# Design review: a nanobody against a Falsigemmobacter AraC effector-binding domain protein

The target is an AraC effector-binding domain-containing protein from Falsigemmobacter, possibly a single domain of it.

Target sequence: MYPVRVTTLETQPMLLMPWTGPYAEVEKGFEKLEEILAGARVFAPEVEAIVGIYLDDPSTTPPADQRADLGVLMSEILAAPEGMTPAELSPGRYAVLTHKGGFDSLMKAWCWFYEDWMPGSGEQIDDSRKPFELYADSMEPGIQPDDAEILICVPVAG

Starting nanobody (VHH), 118 residues: QVKLEESGGGLVQAGGSLRLSCAASGSTSRIALIGWFRQAPGKEREFVADIYLSSDTTYYADSVKGRFTIYRDNYKNTVYLQMNSLKPEDTAVYYCNAYRFMRLKHYWGQGTQVTVSS

Predicted complex (target, then binder):
């Protein structure tokens, strides 16, 4: 069981890099993202969150063909680095699951969210928008060097 | 937590050289960059140089290019700033900075004074 809240998210500028490959290997995509942003000198505090947007259904898409947009939420965008495209976070209502732990338990959180929480919630998934993960530096309690707080954001109707 | 320990500051005459060092300890496994900022009295803290630890790619402020060299040694997570041809304008407190990309967090040292006399 995970904490879930339903909230309205406002639009926000993003810089996105396309990534194709098995979602199980998405950490390699985030390593590439880090390389691009370091070279372009794009860092906190202007970077407010790291984002992963999953474009395909992994149960029906072969792993080598799975697509994601990996990137960052920005306070503002002055210029997009080579290899990245400016975009905007889709505004609206989202169900937001808070996951504490590493990547090893992340799939379990996604499965629970869709299979256990969503059916009993009274919410309806909005298929016109893509679900996404946010990684933010607002973790409590205290500093956990290897653990991350990951928000799983699923768009819902209303 | 990342802990940063700086050393190597001091007083030097113009045209001289100093080498600063920064040793990172604690939760260091995901540090992307280690580098240096400086702050002169009455001025904002400004970037000097850093090194991307995955590739040893280096970046320099225009004001120090050609005079300062940043590098790391074989002991990992220790970064040096070799400062040559020092000018009075280089006088400042120099701060080590480490950046963890996946945590979006900058860590700072306590600073070491560099004074360049004319």
């Amino acid at each position: 069981m995970y904490p879930v809240r339903v909230t309205t998210l406002e639009t926000q500028p993003m810089l996105l890099m396309p990534w194709t490959g098995p979602y199980a290997e998405v950490e390699k995509g985030f390593e590439k993202l880090e390389e691009i942003l370091a070279g372009a000198r794009v860092f906190a505090p202007e970077v407010e969150a790291i984002v992963g947007i999953y474009l395909d259904d992994p149960s029906t898409t072969p792993p080598a063909d799975q697509r994601a947009d990996l990137g960052v939420l920005m306070s503002e965008i002055l210029a997009a680095p080579e290899g990245m495209t400016p975009a905007e976070l889709s505004p609206g209502r989202y169900a937001v699951l808070t996951h504490k732990g590493g990547f090893d338990s992340l799939m379990k959180a996604w499965c629970w969210f869709y299979e256990d929480w969503m059916p009993g919630s009274g919410e309806q998934i909005d298929d016109s928008r893509k679900p996404f993960e946010l990684y933010a530096d607002s973790m409590e309690p205290g500093i956990q060097p290897d653990d991350a707080e990951i928000l799983i954001c699923v768009p819902v109707a209303g | 937590q990342v802990k940063l320990e700086e050393s190597g500051g001091g007083l030097v005459q113009a045209g001289g050289s100093l080498r600063l060092s920064c040793a990172a300890s604690g939760s260091t496994s995901r540090i992307a960059l280690i580098g240096w900022f400086r702050q002169a009295p009455g001025k904002e803290r400004e970037f000097v140089a850093d090194i991307y630890l995955s590739s040893d790619t280096t970046y320099y402020a225009d004001s120090v290019k050609g005079r300062f060299t940043i590098y790391r040694d074989n002991y990992k997570n220790t970064v040096y700033l070799q400062m040559n041809s020092l000018k009075p304008e280089d006088t400042a407190v120099y701060y080590c900075n480490a950046y963890r990309f996946m945590r979006l967090k900058h860590y700072w040292g306590q600073g070491t004074q560099v004074t360049v006399s004319s």

The site combines a helix, where target E34 and E35 lie beside hydrophobic L33 and L37, with a loop carrying R41, F43 and A44 and the start of a strand at E48 to I50. In the starting binder, CDR1 and CDR2 meet the helix and loop, while CDR3 reaches from the helix to the strand.

Residues are numbered sequentially along each chain shown, not by an antibody scheme, and every substitution is in the binder. All structures and binding outcomes here are computed, not measured. Each round modifies the current lead, the best design so far, beginning with the starting nanobody.

## Round 1: Y52G and R100T

Carrying Y52G and R100T, the binder is predicted to interact far more weakly with the target than the current lead does. In CDR2, Y52 hydrogen-bonds to target E34 and lies against E34, E35 and A38, whereas R100 in CDR3 has no consistent partner.

The variant cannot be placed reliably on the target, so its contacts are unknown. Glycine removes both the ring covering the helix and its hydroxyl, making Y52G the likelier cause, though it is not tested alone. Neither substitution is kept.

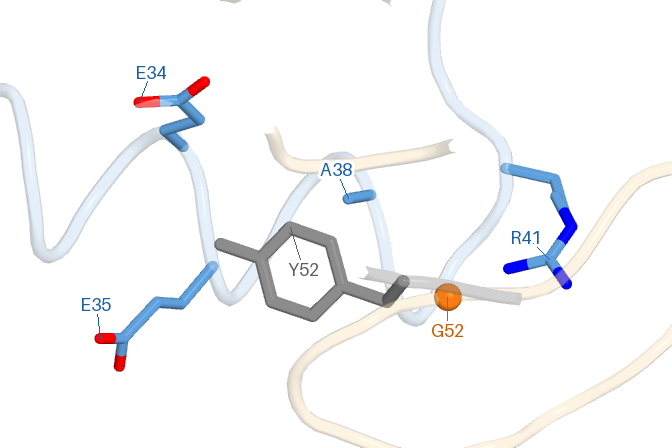
Y52G beside target E34, E35, A38 and R41, with the old side chain in gray, the new in orange and target residues in blue. The close-ups each come from a single predicted structure, whose polar contacts are dashed; some don't hold up in repeat predictions, and the text doesn't count them.

## Round 2: R100Y and R103E

The R100Y and R103E variant looks, in the model, like a better binder than the current lead. Position 100 makes no stable contact as either arginine or tyrosine. Further along CDR3, R103 gives up a hydrogen bond to the backbone of target P145, and its replacement only grazes target D137.

These contacts do not explain the gain. Removing two arginines may help the loop settle by reducing repulsion within it, but that is conjecture. Both substitutions carry forward.

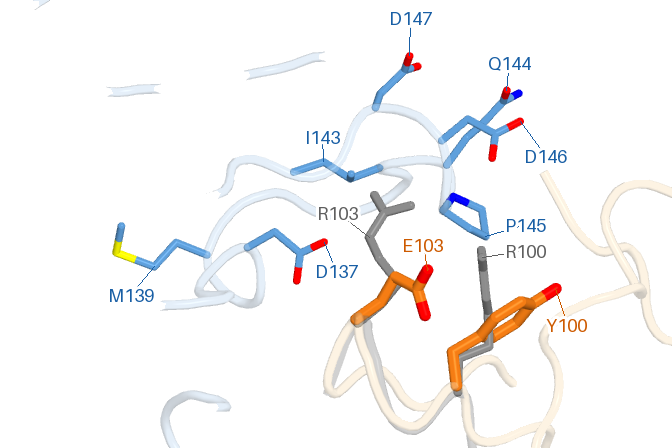
R100Y and R103E with target D137, M139 and the stretch from I143 to D147.

## Round 3: S29D and M102S

According to the prediction, the S29D and M102S variant binds the target much worse than the current lead. S29 in CDR1 has no lasting contact, but M102 in CDR3 rests against target F30, I50 and Y135.

No dependable binding arrangement emerges for the variant. Methionine's long, flexible side chain suits that hydrophobic cluster, and a short, polar serine probably leaves it unfilled. The added charge at position 29 may also contribute. The lead is unchanged.

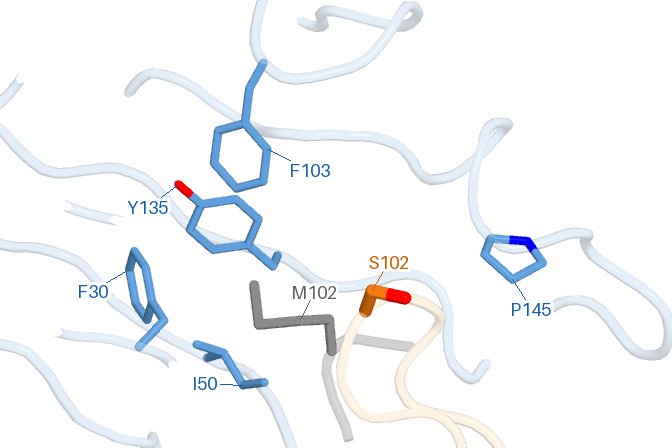
M102S, with the variant laid onto the earlier design's pose, among target F30, I50, F103, Y135 and P145.

## Round 4: F101W and L104I

If F101W and L104I go ahead, the current lead is expected to remain the better binder by far. Both CDR3 residues are central to the interface: F101 nestles among target L33, E34, L37 and I50, and L104 lies along V47, E48, A49 and I50.

Although both replacements are hydrophobic, the variant has no convincing fit. Tryptophan is bulkier than phenylalanine, and isoleucine branches closer to the backbone than leucine, so shape probably matters at one or both positions. The pair is dropped.

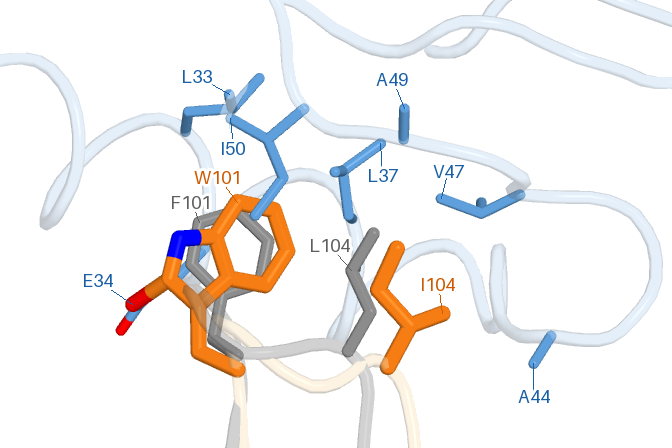
F101W and L104I with target L33, E34, L37, A44, V47, A49 and I50.

## Round 5: A32E and Y107H

With A32E and Y107H, the binder's computed interaction is much weaker than that of the current lead. A32 in CDR1 sits against target E34, while Y107 in CDR3 only brushes target G142.

The variant's placement is too uncertain to show new contacts. A glutamate at position 32 would bring extra bulk and a negative charge next to target E34, a plausible penalty that cannot be separated from any effect of Y107H. Neither is retained.

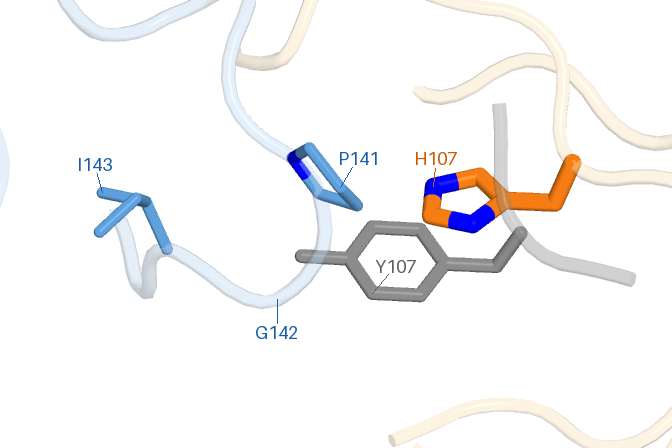
Y107H near target P141, G142 and I143.

## Round 6: S27G and R30N

The S27G and R30N variant is modelled as a far worse binder than the current lead. These CDR1 residues face a second target loop, with S27 skimming Q144 and R30 leaning on P145.

The variant finds no well-defined position on the target. Asparagine may be too short to reach the proline ring as arginine does, and glycine may loosen CDR1, but such modest contacts do not fully account for so large a loss. The lead stands.

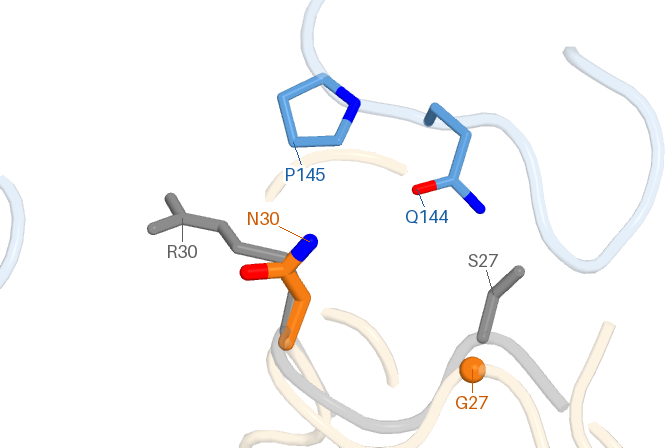
S27G and R30N beside target Q144 and P145.

## Round 7: A32S and K105M

The prediction has the A32S and K105M variant binding better than the current lead. Where A32 simply touches target E34, S32 hydrogen-bonds to it. In CDR3, K105 has only glancing contact with target D137, M139 and E140, while M105 settles against M139.

Both changes make chemical sense: serine offers the carboxylate a donor with little added bulk, and methionine gives a nonpolar neighbor a nonpolar partner. Either or both could supply the gain, and both join the lead.

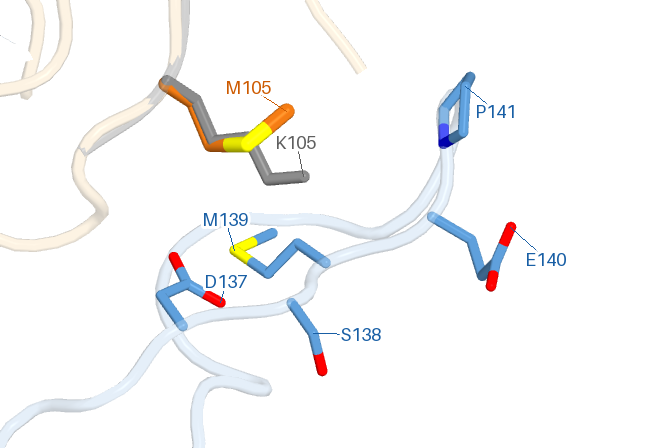
K105M alongside the target stretch from D137 to P141.

## Round 8: S54G and L104Q

If S54G and L104Q are made, the current lead is predicted to stay well ahead. S54 in CDR2 hardly reaches target E34, and glycine has no regular contact. Q104 keeps target I50 but loses leucine's contacts with V47, E48 and A49.

The interface also shifts elsewhere. Binder Y99 and H106 lose their hydrogen bonds to the target A44 backbone, and binder Y59 leaves target G39. Binder Q1 and M105 gain contacts with target Q144 and I143 respectively, and binder S27 hydrogen-bonds to target D146, without making up the loss. A polar amide in place of leucine probably unseats part of CDR3. Both substitutions are discarded.

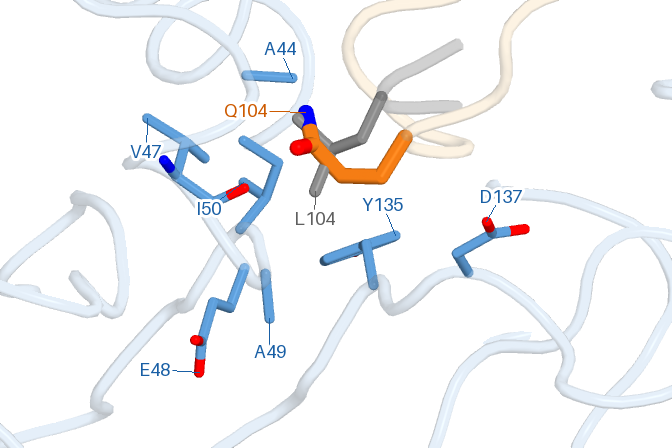
L104Q with target A44, V47 to I50, Y135 and D137.

## Round 9: D50E and Y59S

Carrying D50E and Y59S, the binder is expected to hold the target far more weakly than the current lead does. Both CDR2 residues engage target R41: D50 forms a salt bridge with it, and Y59 lies against it and G39.

No trustworthy complex results. Glutamate keeps the charge, but its extra length may spoil the salt bridge geometry, while serine cannot offer arginine an aromatic face. Their effects cannot be told apart, and neither goes forward.

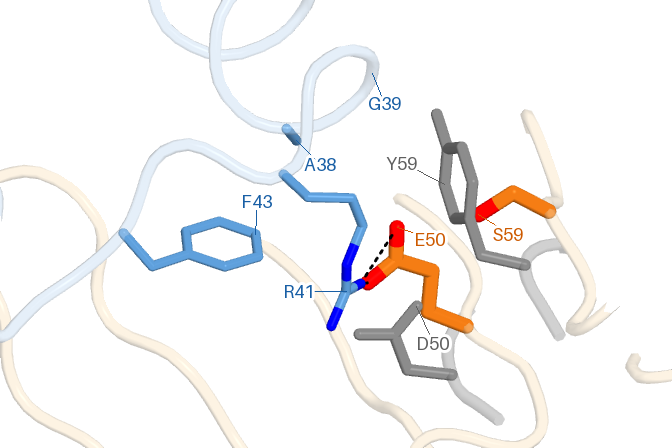
D50E and Y59S around target A38, G39, R41 and F43.

## Round 10: Y59D and L104K

The Y59D and L104K variant looks like a much poorer binder than the current lead in the prediction. It removes the ring resting on target G39 and R41, along with the leucine lining target V47 to I50.

Aspartate could in principle pair with target R41, but the variant's binding mode is unresolved. Replacing two packing side chains with charged ones probably sacrifices fit and makes them costlier to remove from water. The lead stays as it is.

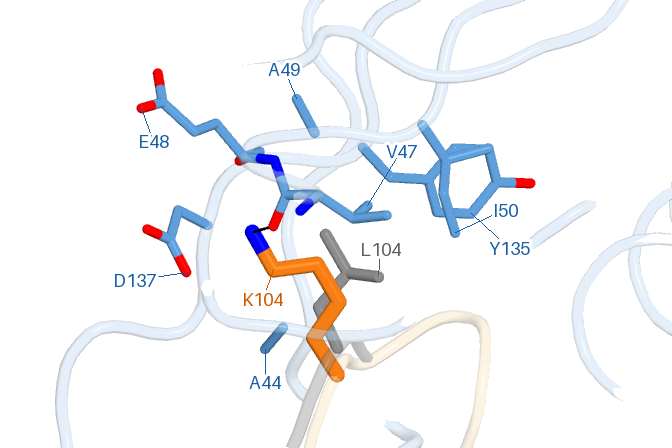
L104K with target A44, V47 to I50, Y135 and D137.

## Round 11: F101K and H106F

According to the model, the F101K and H106F variant binds far worse than the current lead. F101 occupies the patch around target L33, L37 and I50. H106, also in CDR3, touches target A44 and hydrogen-bonds to its backbone.

With no reliable structure for the variant, the explanation rests on chemistry. Lysine would put a charge among hydrophobic side chains, and phenylalanine lacks histidine's hydrogen-bonding ring nitrogens. Both are set aside.

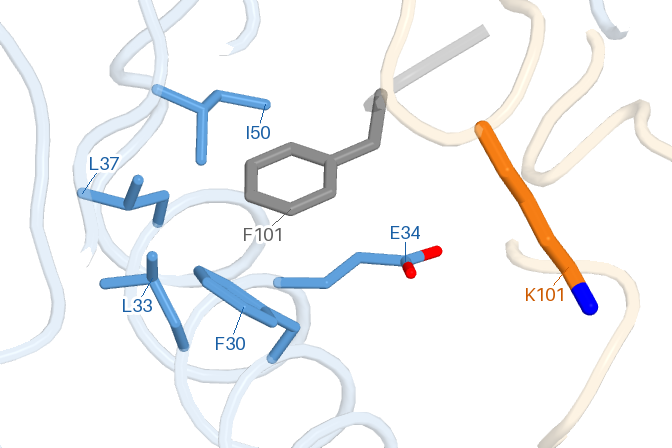
F101K, with the variant superimposed on the earlier design's pose, among target F30, L33, E34, L37 and I50.

## Round 12: Y99L and Y100L

Should Y99L and Y100L go ahead, the current lead is computed to be the better binder by a wide margin. In CDR3, Y99 lies against target F43 and A44 and hydrogen-bonds to the A44 backbone. Y100, initially without a partner, rests on target P145 in this lead.

The variant cannot be positioned with confidence. Leucine has neither a flat ring nor a hydroxyl, which probably matters most at the more engaged position 99. Neither substitution is adopted.

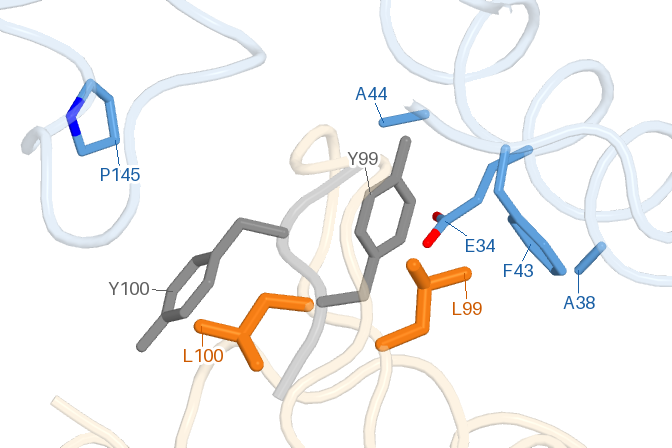
Y99L and Y100L with target E34, A38, F43, A44 and P145.

## Round 13: S54R and Y100V

Carrying S54R and Y100V, the binder forms a stronger predicted interaction than the current lead. Where S54 scarcely meets target E34, R54 lies along E31 and forms salt bridges with both E31 and E34. A long, positive side chain suits this acidic helix face.

V100 has no persistent contact, so tyrosine's contact with target P145 goes, as does one that binder E103 makes there in the lead. Meanwhile, binder S32, F101 and M105 gain packing against target E34, V72 and P141 respectively. The salt bridges are a plausible source of the gain, though neither substitution is isolated. Both carry forward.

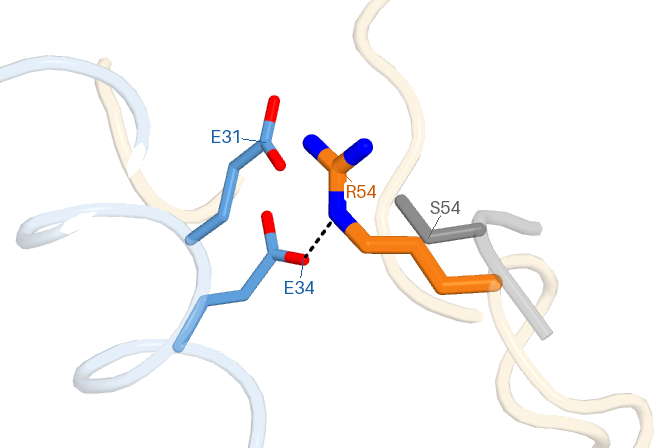
S54R beside target E31 and E34.

## Round 14: Y99V and F101H

The Y99V and F101H variant appears, as modelled, to be a far worse binder than the current lead. Y99 holds target F43 and A44, and F101 now contacts target V72 as well as L33, E34, L37 and I50.

No credible bound arrangement is found. Valine cannot reproduce tyrosine's reach or side-chain hydrogen bonding, and histidine, though aromatic, is probably too polar for the patch that phenylalanine fills. The pair is not kept.

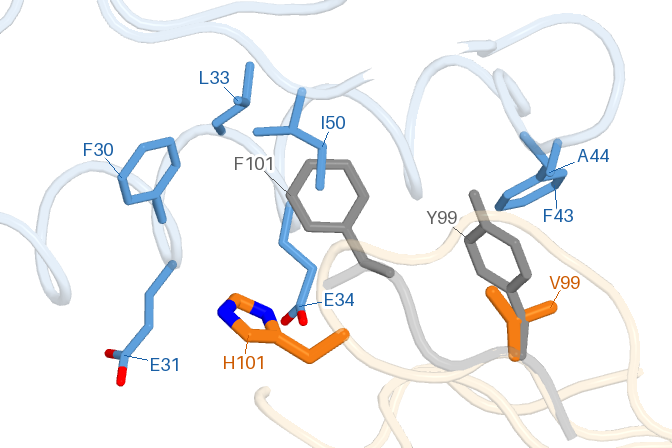
Y99V and F101H, with the variant overlaid on the earlier design's pose, near target F30, L33, E34, F43, A44 and I50.

## Round 15: S32R and L104K

The S32R and L104K variant is predicted to bind much worse than the current lead. R32 trades serine's hydrogen bond and packing at target E34 for a salt bridge. K104 keeps target V47, E48 and A49, adds a hydrogen bond to the E48 backbone and a salt bridge with D137, but loses I50.

Elsewhere, binder F101 loses target L33 and V72, and binder Y52 loses a hydrogen bond to the target E35 backbone. The new polar contacts apparently cannot repay the disturbed hydrophobic packing, whichever substitution causes it. The lead is retained.

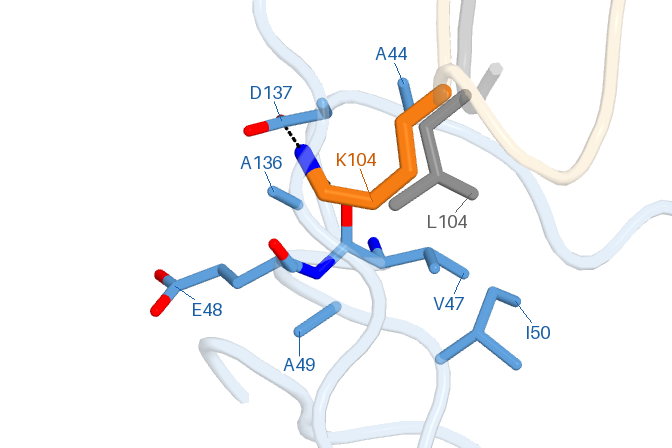
L104K with target A44, V47 to I50, A136 and D137.

## The final design

The best design is the lead from round 13, predicted to bind far better than the start, with a confidently modelled interface. Its net substitutions are A32S, S54R, R100V, R103E and K105M.

Final sequence: QVKLEESGGGLVQAGGSLRLSCAASGSTSRISLIGWFRQAPGKEREFVADIYLRSDTTYYADSVKGRFTIYRDNYKNTVYLQMNSLKPEDTAVYYCNAYVFMELMHYWGQGTQVTVSS

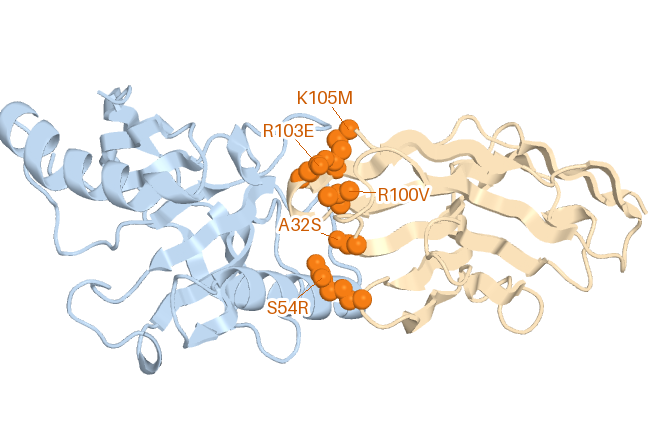
The whole final complex, with the target in pale blue, the binder in pale orange and side chains that differ from the start as orange spheres.

## What this target wants from a binder

The predictions favor a closely fitted hydrophobic center in CDR3: F101 against target L33, L37, I50 and V72, M102 on I50, and L104 along V47 to I50. Beside it, they favor rings that can hydrogen-bond, with binder Y99 and H106 holding the target A44 backbone.

On the acidic helix, the preferred binder residues are a small hydrogen-bond donor at 32, tyrosine at 52 and a long, positive side chain at 54. Binder D50 and Y59 suit target R41, while binder R30 and M105 meet target P145 and P141. Positions 100 and 103 appear to have room for change.

Because substitutions come in pairs, these individual preferences remain inferences. Taken together, the predictions argue against polar, charged or reshaped side chains in the hydrophobic center, against removing the tyrosines at 52, 59 and 99, and against placing an acid beside target E34. They favor adding complementary contacts at the rim while keeping the central packing intact.